# Fitting a nanobody to a DUF4123 protein, one side chain at a time

A binder that docks along an exposed strand has to solve two chemical problems together. Its backbone must replace water as the strand's hydrogen-bonding partner, while its side chains must suit the polar and greasy groups nearby. The target here, a DUF4123 domain-containing protein from Paraburkholderia, offered such a site, with helices beside the strand. All structures and outcomes below came from computational prediction, and real binding may differ.

Target sequence, possibly one domain of the protein: MIPDDIQSHLREHFPLREDLRVYVLVDGIQFHKHTSTAIQPQAGSVIALFAGTRDERLAPAGPWLIDPAHAKGIVRIAAEMEPALPGVVWLISALEIEKQAQALRQMIDMRLPNGRELMVRFWDPRALVSLYHSVGREKWRAHFGGVVEWHFIHQGNRIYIGNHA

Starting nanobody: EVQLQASGGGLVQAGGSLRLSCAASRSIIGINDNGWYRQAPGKQRELVASISSDGTTNYPDSVKGRFAISRDNAENTVYLQMNSLKPEDTAVYYCNTTENRSLTFWGQGTQVTVSS

A model of the two together, with the target as the first chain:
Amino acid sequence: MIPDDIQSHLREHFPLREDLRVYVLVDGIQFHKHTSTAIQPQAGSVIALFAGTRDERLAPAGPWLIDPAHAKGIVRIAAEMEPALPGVVWLISALEIEKQAQALRQMIDMRLPNGRELMVRFWDPRALVSLYHSVGREKWRAHFGGVVEWHFIHQGNRIYIGNHA
Amino acid sequence: EVQLQASGGGLVQAGGSLRLSCAASRSIIGINDNGWYRQAPGKQRELVASISSDGTTNYPDSVKGRFAISRDNAENTVYLQMNSLKPEDTAVYYCNTTENRSLTFWGQGTQVTVSS
């Protein structure tokens, strides 16, 4: 089940936006730690973001983009593990899942002004507040990663990043 | 990192008062927008008080005149004073703080129970 506080947030802030949908990012390592099992891909609903990239061999352990409407078992586990492990990020999006996956894949590697590349771990709830401050409010308000809002738990608090004010 | 801790809930008889506190782990309360919300079982979460960074307060009609939000920037704490409590005020109460109208942190809830 999508967490009640996220559903309440949608009703409060987006009551007429029927085009919005919820996806969940799940860290494959944290999922395995919680369940002793691996997420399996499912076309159109359970997508390894490293699949089809230079990091393909790491795909089971990387970020997974999941459509709750078609993967209820994984979503129940994600909601269960979210308060205990740093492996779950909920996304509010106006994009269909394949477009959302492509937008997120394009963010995995960022080129810094000095020409170096680094991996942007947007699926790690421990990193998102720092990433928000580093990237700056205006990029987040312009739907960073194609995402309308980001919802996660860090240090016992539910945190939202988005244009809800 | 920011952590919010709400406290002050409990059992009180109708007509009584309670003061809820929401303490932040960093000195951010005075520069953010702050709010108190409540949720009763089977009901939608609703705003009961807000104070913006410039000090402007807002209340829904259901609590106006009975509830007062305030903050203490030196203690980094937001308060909700609840007077003339009614059984329908029974709910879990939550606080939040919002930075730059885009980054919101929610505290854990505190239970308020008003007996008739």

Residues are numbered sequentially along each chain, without an antibody numbering scheme. In the starting model, the binder's CDR3 loop and the adjoining framework residue W106 paired with target R158, Y160 and G162. The loop also reached the helical target residues V129, Y132, H133 and R137. Each mutant was made from the running best and compared with it.

## 1. T to S at position 104

In CDR3, T104 paired its backbone with target Y160, rested against that residue and hydrogen-bonded to target H164. Predicted affinity rose with serine, and this mutant became the running best. The Y160 contacts survived, while the H164 bond disappeared. Removing threonine's methyl group may have eased crowding enough to outweigh that loss.

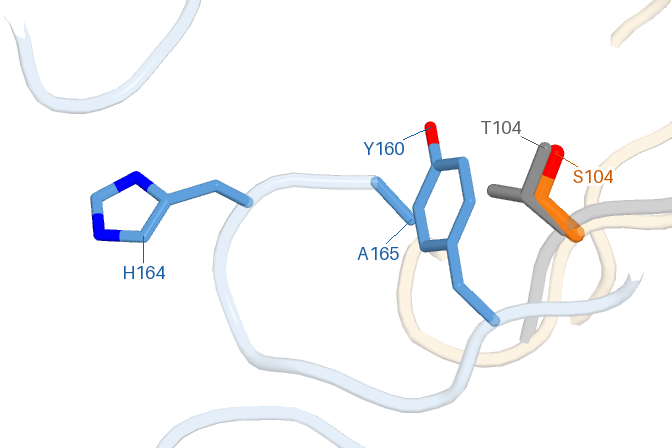
T to S at position 104 beside Y160, H164 and A165, with the old side chain gray, the new one orange and target residues blue. These views use one predicted model apiece and draw its polar contacts as dashes; the text follows the consensus of the predictions, so the two can differ.

## 2. S to G at position 104

S104 still leaned on target Y160 and shared a backbone hydrogen bond with it. The glycine mutant was expected to be a stronger binder and was carried forward. It kept only the backbone bond, but binder framework residues Y37, Q44 and R45 now met the helical target residues E12, R11 and S8, respectively. Losing the side chain probably let the nanobody settle against that helix.

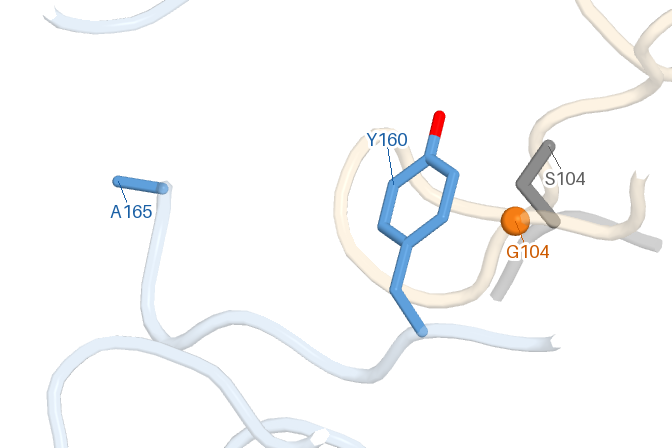
S to G at position 104, with target Y160 and A165.

## 3. F to M at position 105

The ring of binder F105 lay against target V129 and I159. Methionine was expected to hurt badly, so phenylalanine stayed. The mutant could not be placed reliably on the target. Methionine is also hydrophobic, which suggested that this patch needed the shape or rigidity of the ring as well.

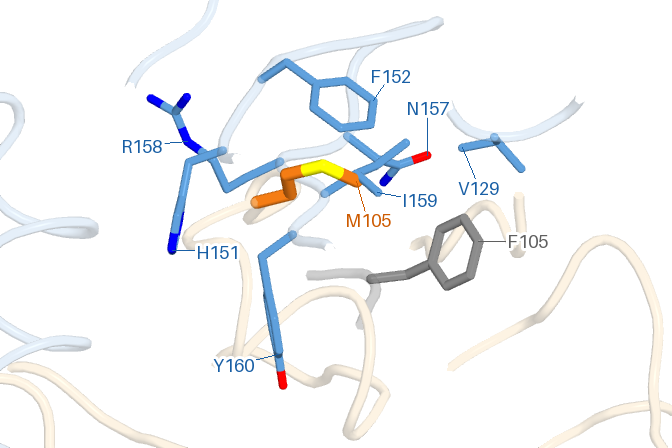
F to M at position 105, overlaid on the earlier pose near target V129 and I159.

## 4. N to E at position 100

N100, in CDR3, hydrogen-bonded through its backbone to target R137. With glutamate, predicted affinity fell sharply, and the mutation was dropped. No trustworthy complex emerged, although an acid near an arginine might look attractive. A backbone contact did not explain the result; asparagine may have helped shape the loop.

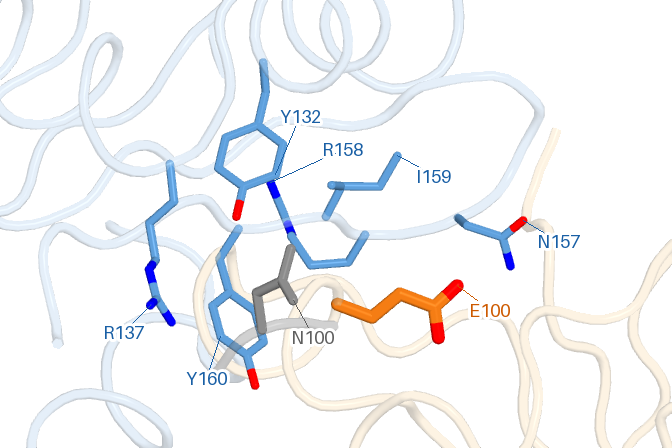
N to E at position 100, overlaid on the earlier pose with target Y132 and R137.

## 5. T to W at position 98

In the running best, binder T98 formed a hydrogen bond with target Y160. The tryptophan mutant underperformed severely in silico and was set aside. Its docking was uncertain, but a large indole plausibly could not fit where a small hydroxyl-bearing side chain had met the tyrosine.

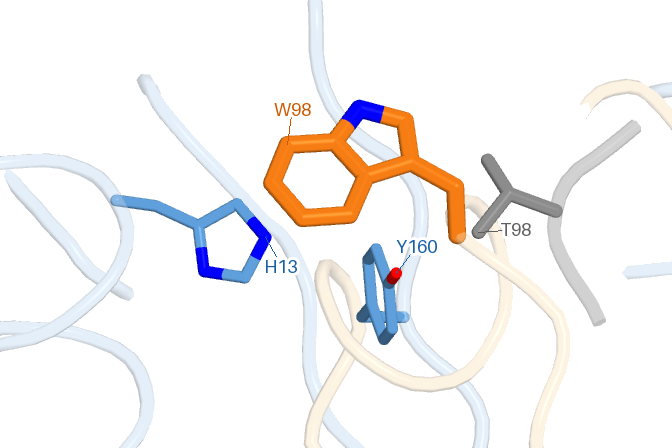
T to W at position 98, overlaid on the earlier pose with target H13 and Y160.

## 6. F to H at position 105

Binder F105 covered the nonpolar side chains of target V129 and I159. Histidine was expected to make a much weaker binder and was not kept. The prediction settled on no convincing arrangement. Histidine retained a flat ring, but its polar nitrogens were probably poor partners for a hydrocarbon surface.

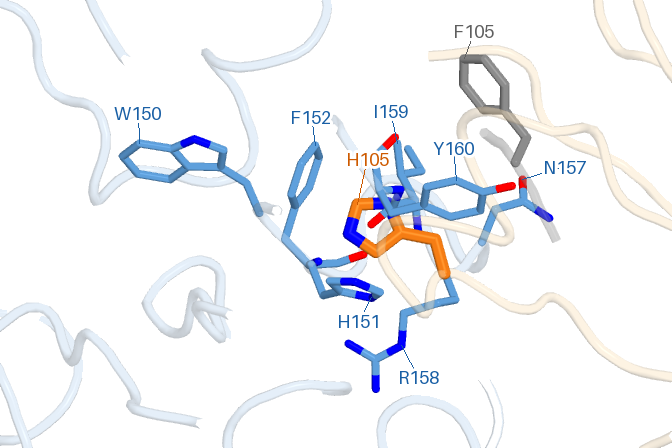
F to H at position 105, overlaid on the earlier pose near target F152 and I159.

## 7. G to K at position 104

Binder G104 engaged target Y160 through a backbone hydrogen bond alone. Lysine brought a large fall in predicted affinity, so glycine remained. The bond persisted and lysine lay against Y160, but the framework lost touch with target S8, R11 and E12. The added side chain seemed to prop the nanobody away from the helix.

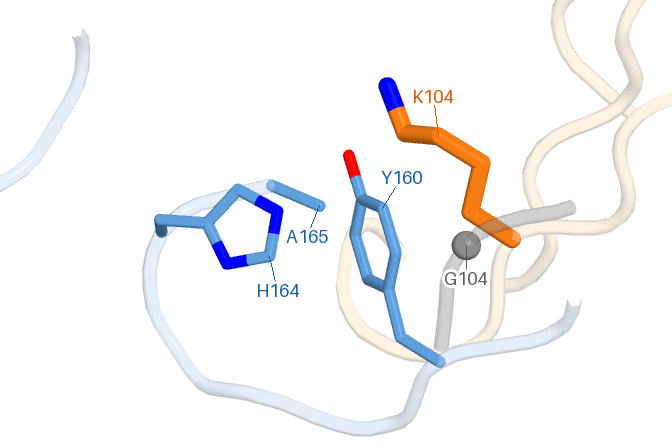
G to K at position 104, with target Y160, H164 and A165.

## 8. T to D at position 98

Binder T98 offered a small, neutral hydrogen-bonding partner to target Y160. Aspartate was expected to hurt greatly and was discarded. The binding mode was unresolved. Since aspartate is also small, bulk alone could not account for this position's sensitivity; threonine's hydroxyl and branched shape may both have mattered.

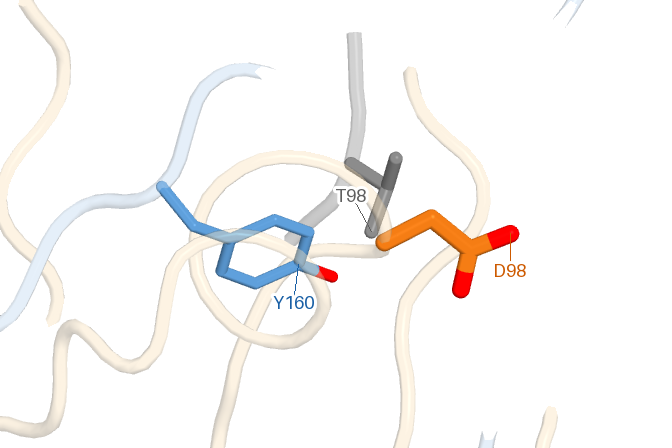
T to D at position 98, overlaid on the earlier pose beside target Y160.

## 9. L to F at position 103

Binder L103 nestled among target V129, Y132, H133 and I161. Phenylalanine underperformed in silico, and leucine was retained. The ring kept those neighbors and also reached target I159, but binder E99 lost its hydrogen bond to target H133. The extra bulk may have shifted the loop, trading a polar bond for more nonpolar contact.

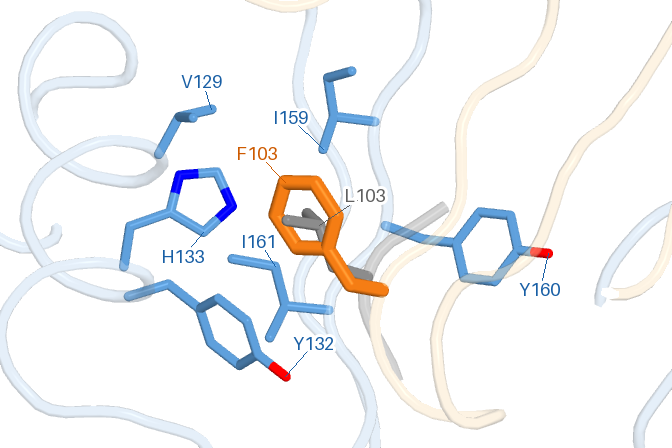
L to F at position 103, among target V129, Y132, H133, I159 and I161.

## 10. E to D at position 99

The CDR3 residue E99 hydrogen-bonded to target H133. Predicted affinity fell with aspartate, leaving the running best unchanged. D99 lacked that bond and only grazed target Y132, while binder S102 lost its own hydrogen bond to Y132. With the charge preserved, the likely cause was a side chain one methylene too short.

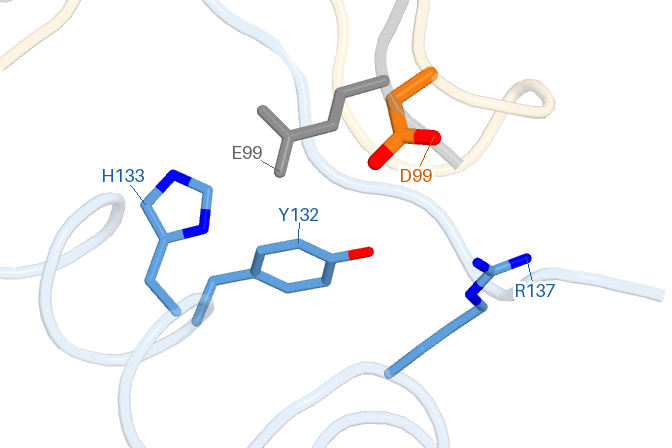
E to D at position 99, with target Y132, H133 and R137.

## 11. F to D at position 105

Binder F105 sat where target V129, on a helix, met I159, on the strand. The aspartate mutant was expected to be a far weaker binder and went no further. It had no dependable modelled pose. Aspartate offered little nonpolar surface, and burying its charge here would probably have been costly.

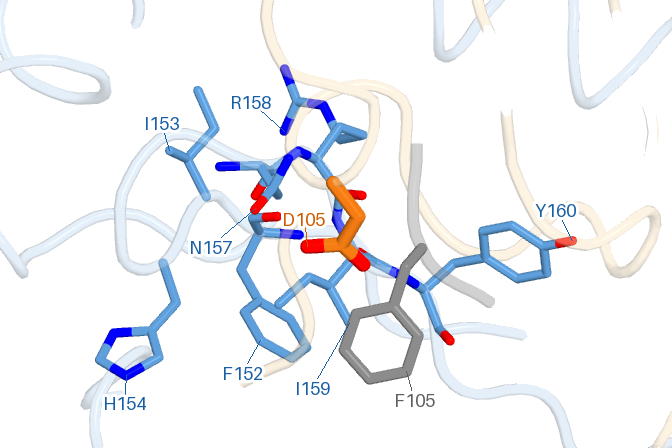
F to D at position 105, overlaid on the earlier pose near target F152, R158 and I159.

## 12. G to A at position 104

Binder G104 had no side chain beside its backbone partner, target Y160. Adding alanine's methyl group lowered predicted affinity steeply, and the mutation was rejected. A104 kept the backbone bond and touched target Y160 and A165, yet the framework contacts with target S8, R11 and E12 vanished. Even a methyl appeared enough to disturb the fit.

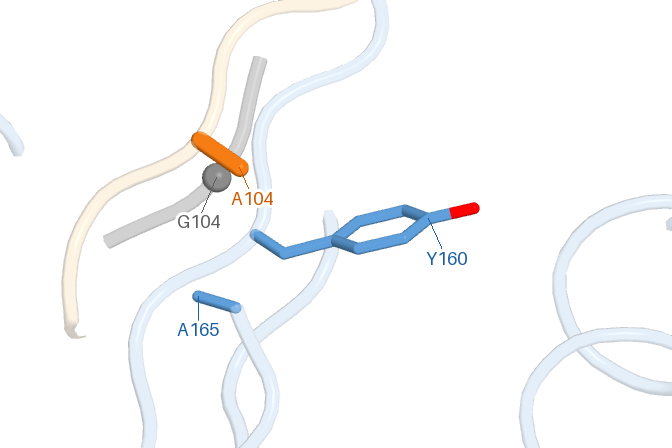
G to A at position 104, with target Y160 and A165.

## 13. N to Y at position 100

The backbone of binder N100 bonded to target R137. Tyrosine underperformed by a wide margin in silico, so asparagine stayed. The mutant's placement was too doubtful to interpret. That an aromatic residue fared as poorly as an acid was consistent with a role for asparagine in loop shape, without establishing one.

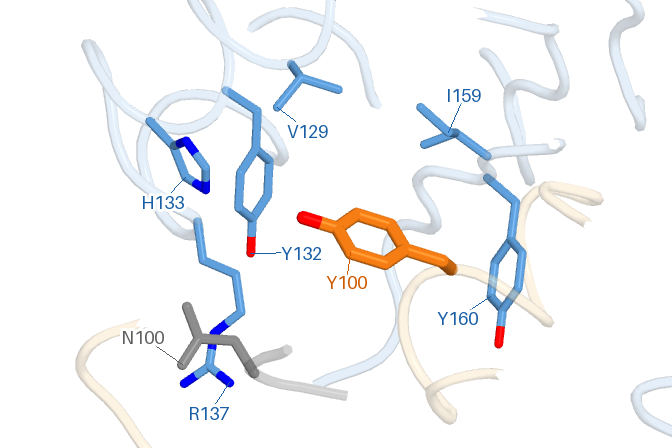
N to Y at position 100, overlaid on the earlier pose with target Y132, H133 and R137.

## 14. G to Y at position 104

Binder G104 paired with the main chain of target Y160. Tyrosine was expected to hurt substantially and was not adopted. The pairing held and the new ring met target Y160 and H164, but the framework again parted from target S8, R11 and E12. Local contact apparently could not repay that loss.

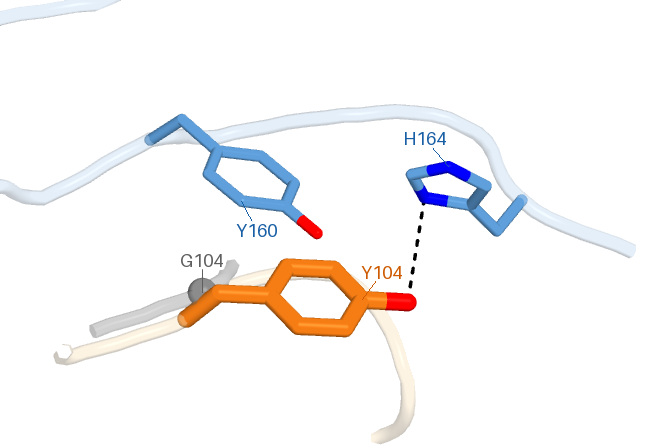
G to Y at position 104, with target Y160 and H164.

## 15. R to I at position 101

R101, in CDR3, only brushed target H164 and A165. Predicted affinity fell a long way with isoleucine, and arginine was kept. The model found no credible docking. Such light contacts did not explain the loss, though a branched, greasy residue may have suited this part of the loop poorly.

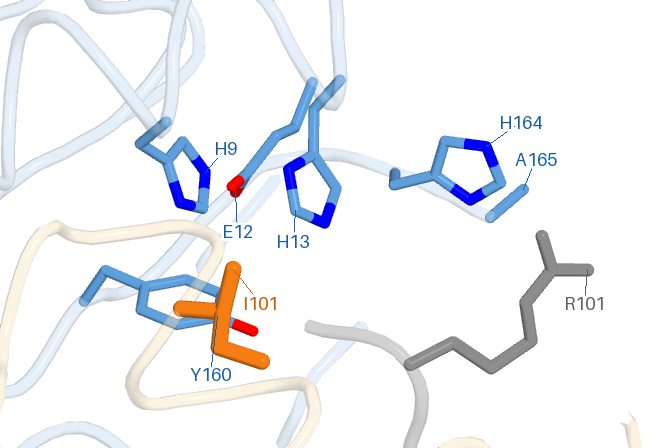
R to I at position 101, overlaid on the earlier pose with target E12, H164 and A165.

## 16. G to Q at position 104

Binder G104 contributed just its backbone bond to target Y160. With glutamine, the design was expected to be a much weaker binder, so glycine stayed. No reliable pose was available for reading contacts. Crowding was the likeliest reason, given the other substitutions here.

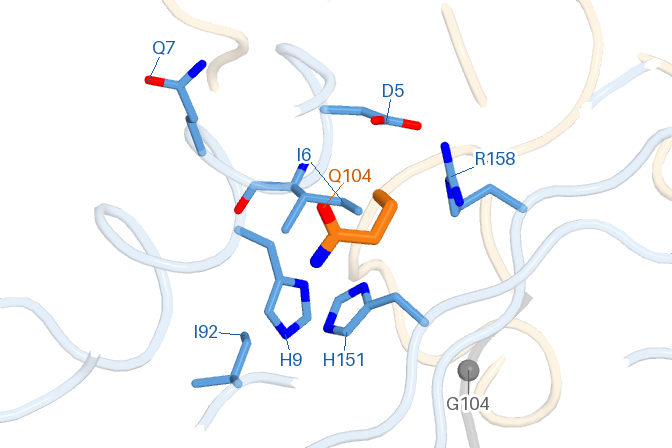
G to Q at position 104, overlaid on the earlier pose with target D5, H9 and R158.

## 17. G to I at position 104

Binder G104 lay along the strand, bonded to the backbone of target Y160. The isoleucine mutant underperformed heavily in silico and was not carried forward. It preserved the bond and pressed against Y160, but lost the framework contacts with target S8, R11 and E12. Once more, a side chain seemed to obstruct the wider fit.

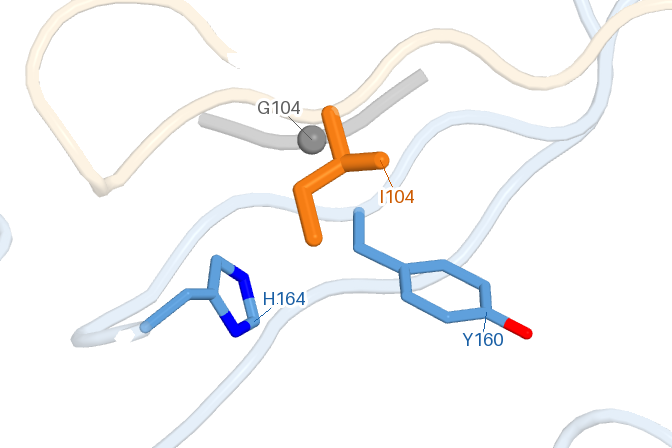
G to I at position 104, with target Y160 and H164.

## What this target wants from a binder

The best design was the second mutant, which differed from the start only by T to G at position 104. Its predicted affinity was far higher, although the modelled interface was only moderately confident.

Final nanobody: EVQLQASGGGLVQAGGSLRLSCAASRSIIGINDNGWYRQAPGKQRELVASISSDGTTNYPDSVKGRFAISRDNAENTVYLQMNSLKPEDTAVYYCNTTENRSLGFWGQGTQVTVSS

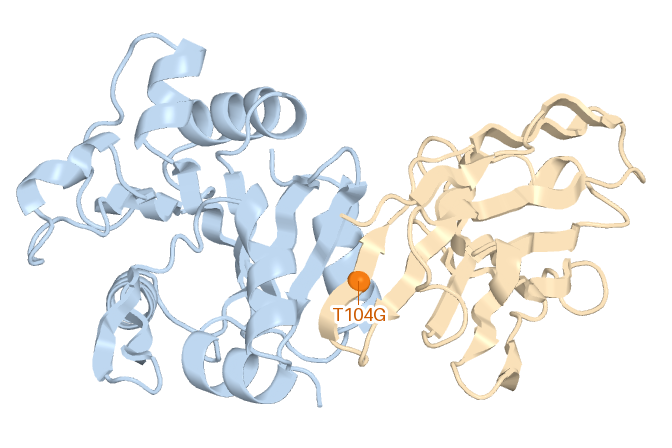
The whole final complex, with the target pale blue, the binder pale orange and the mutated position marked by orange spheres.

The predictions favored backbone pairing from binder S102, G104 and W106 to target G162, Y160 and R158. Glycine at 104 apparently let binder Y37, Q44 and R45 reach the helix carrying target S8, R11 and E12, with a salt bridge from R45 to E12. Those framework positions were never mutated, so their individual importance remained untested.

Over the nonpolar patch around target V129, I159 and I161, the predictions favored leucine at binder position 103 and phenylalanine at 105. For polar contacts, they favored threonine at 98 for target Y160 and glutamate at 99, long enough to reach target H133. Binder N100 and R101 were also best retained, for less clear reasons.

Among the changes tried, those to avoid were any side chain at 104, a flexible or polar replacement at 105, a ring at 103, a shorter acid at 99, bulk or negative charge at 98 and 100, and isoleucine at 101.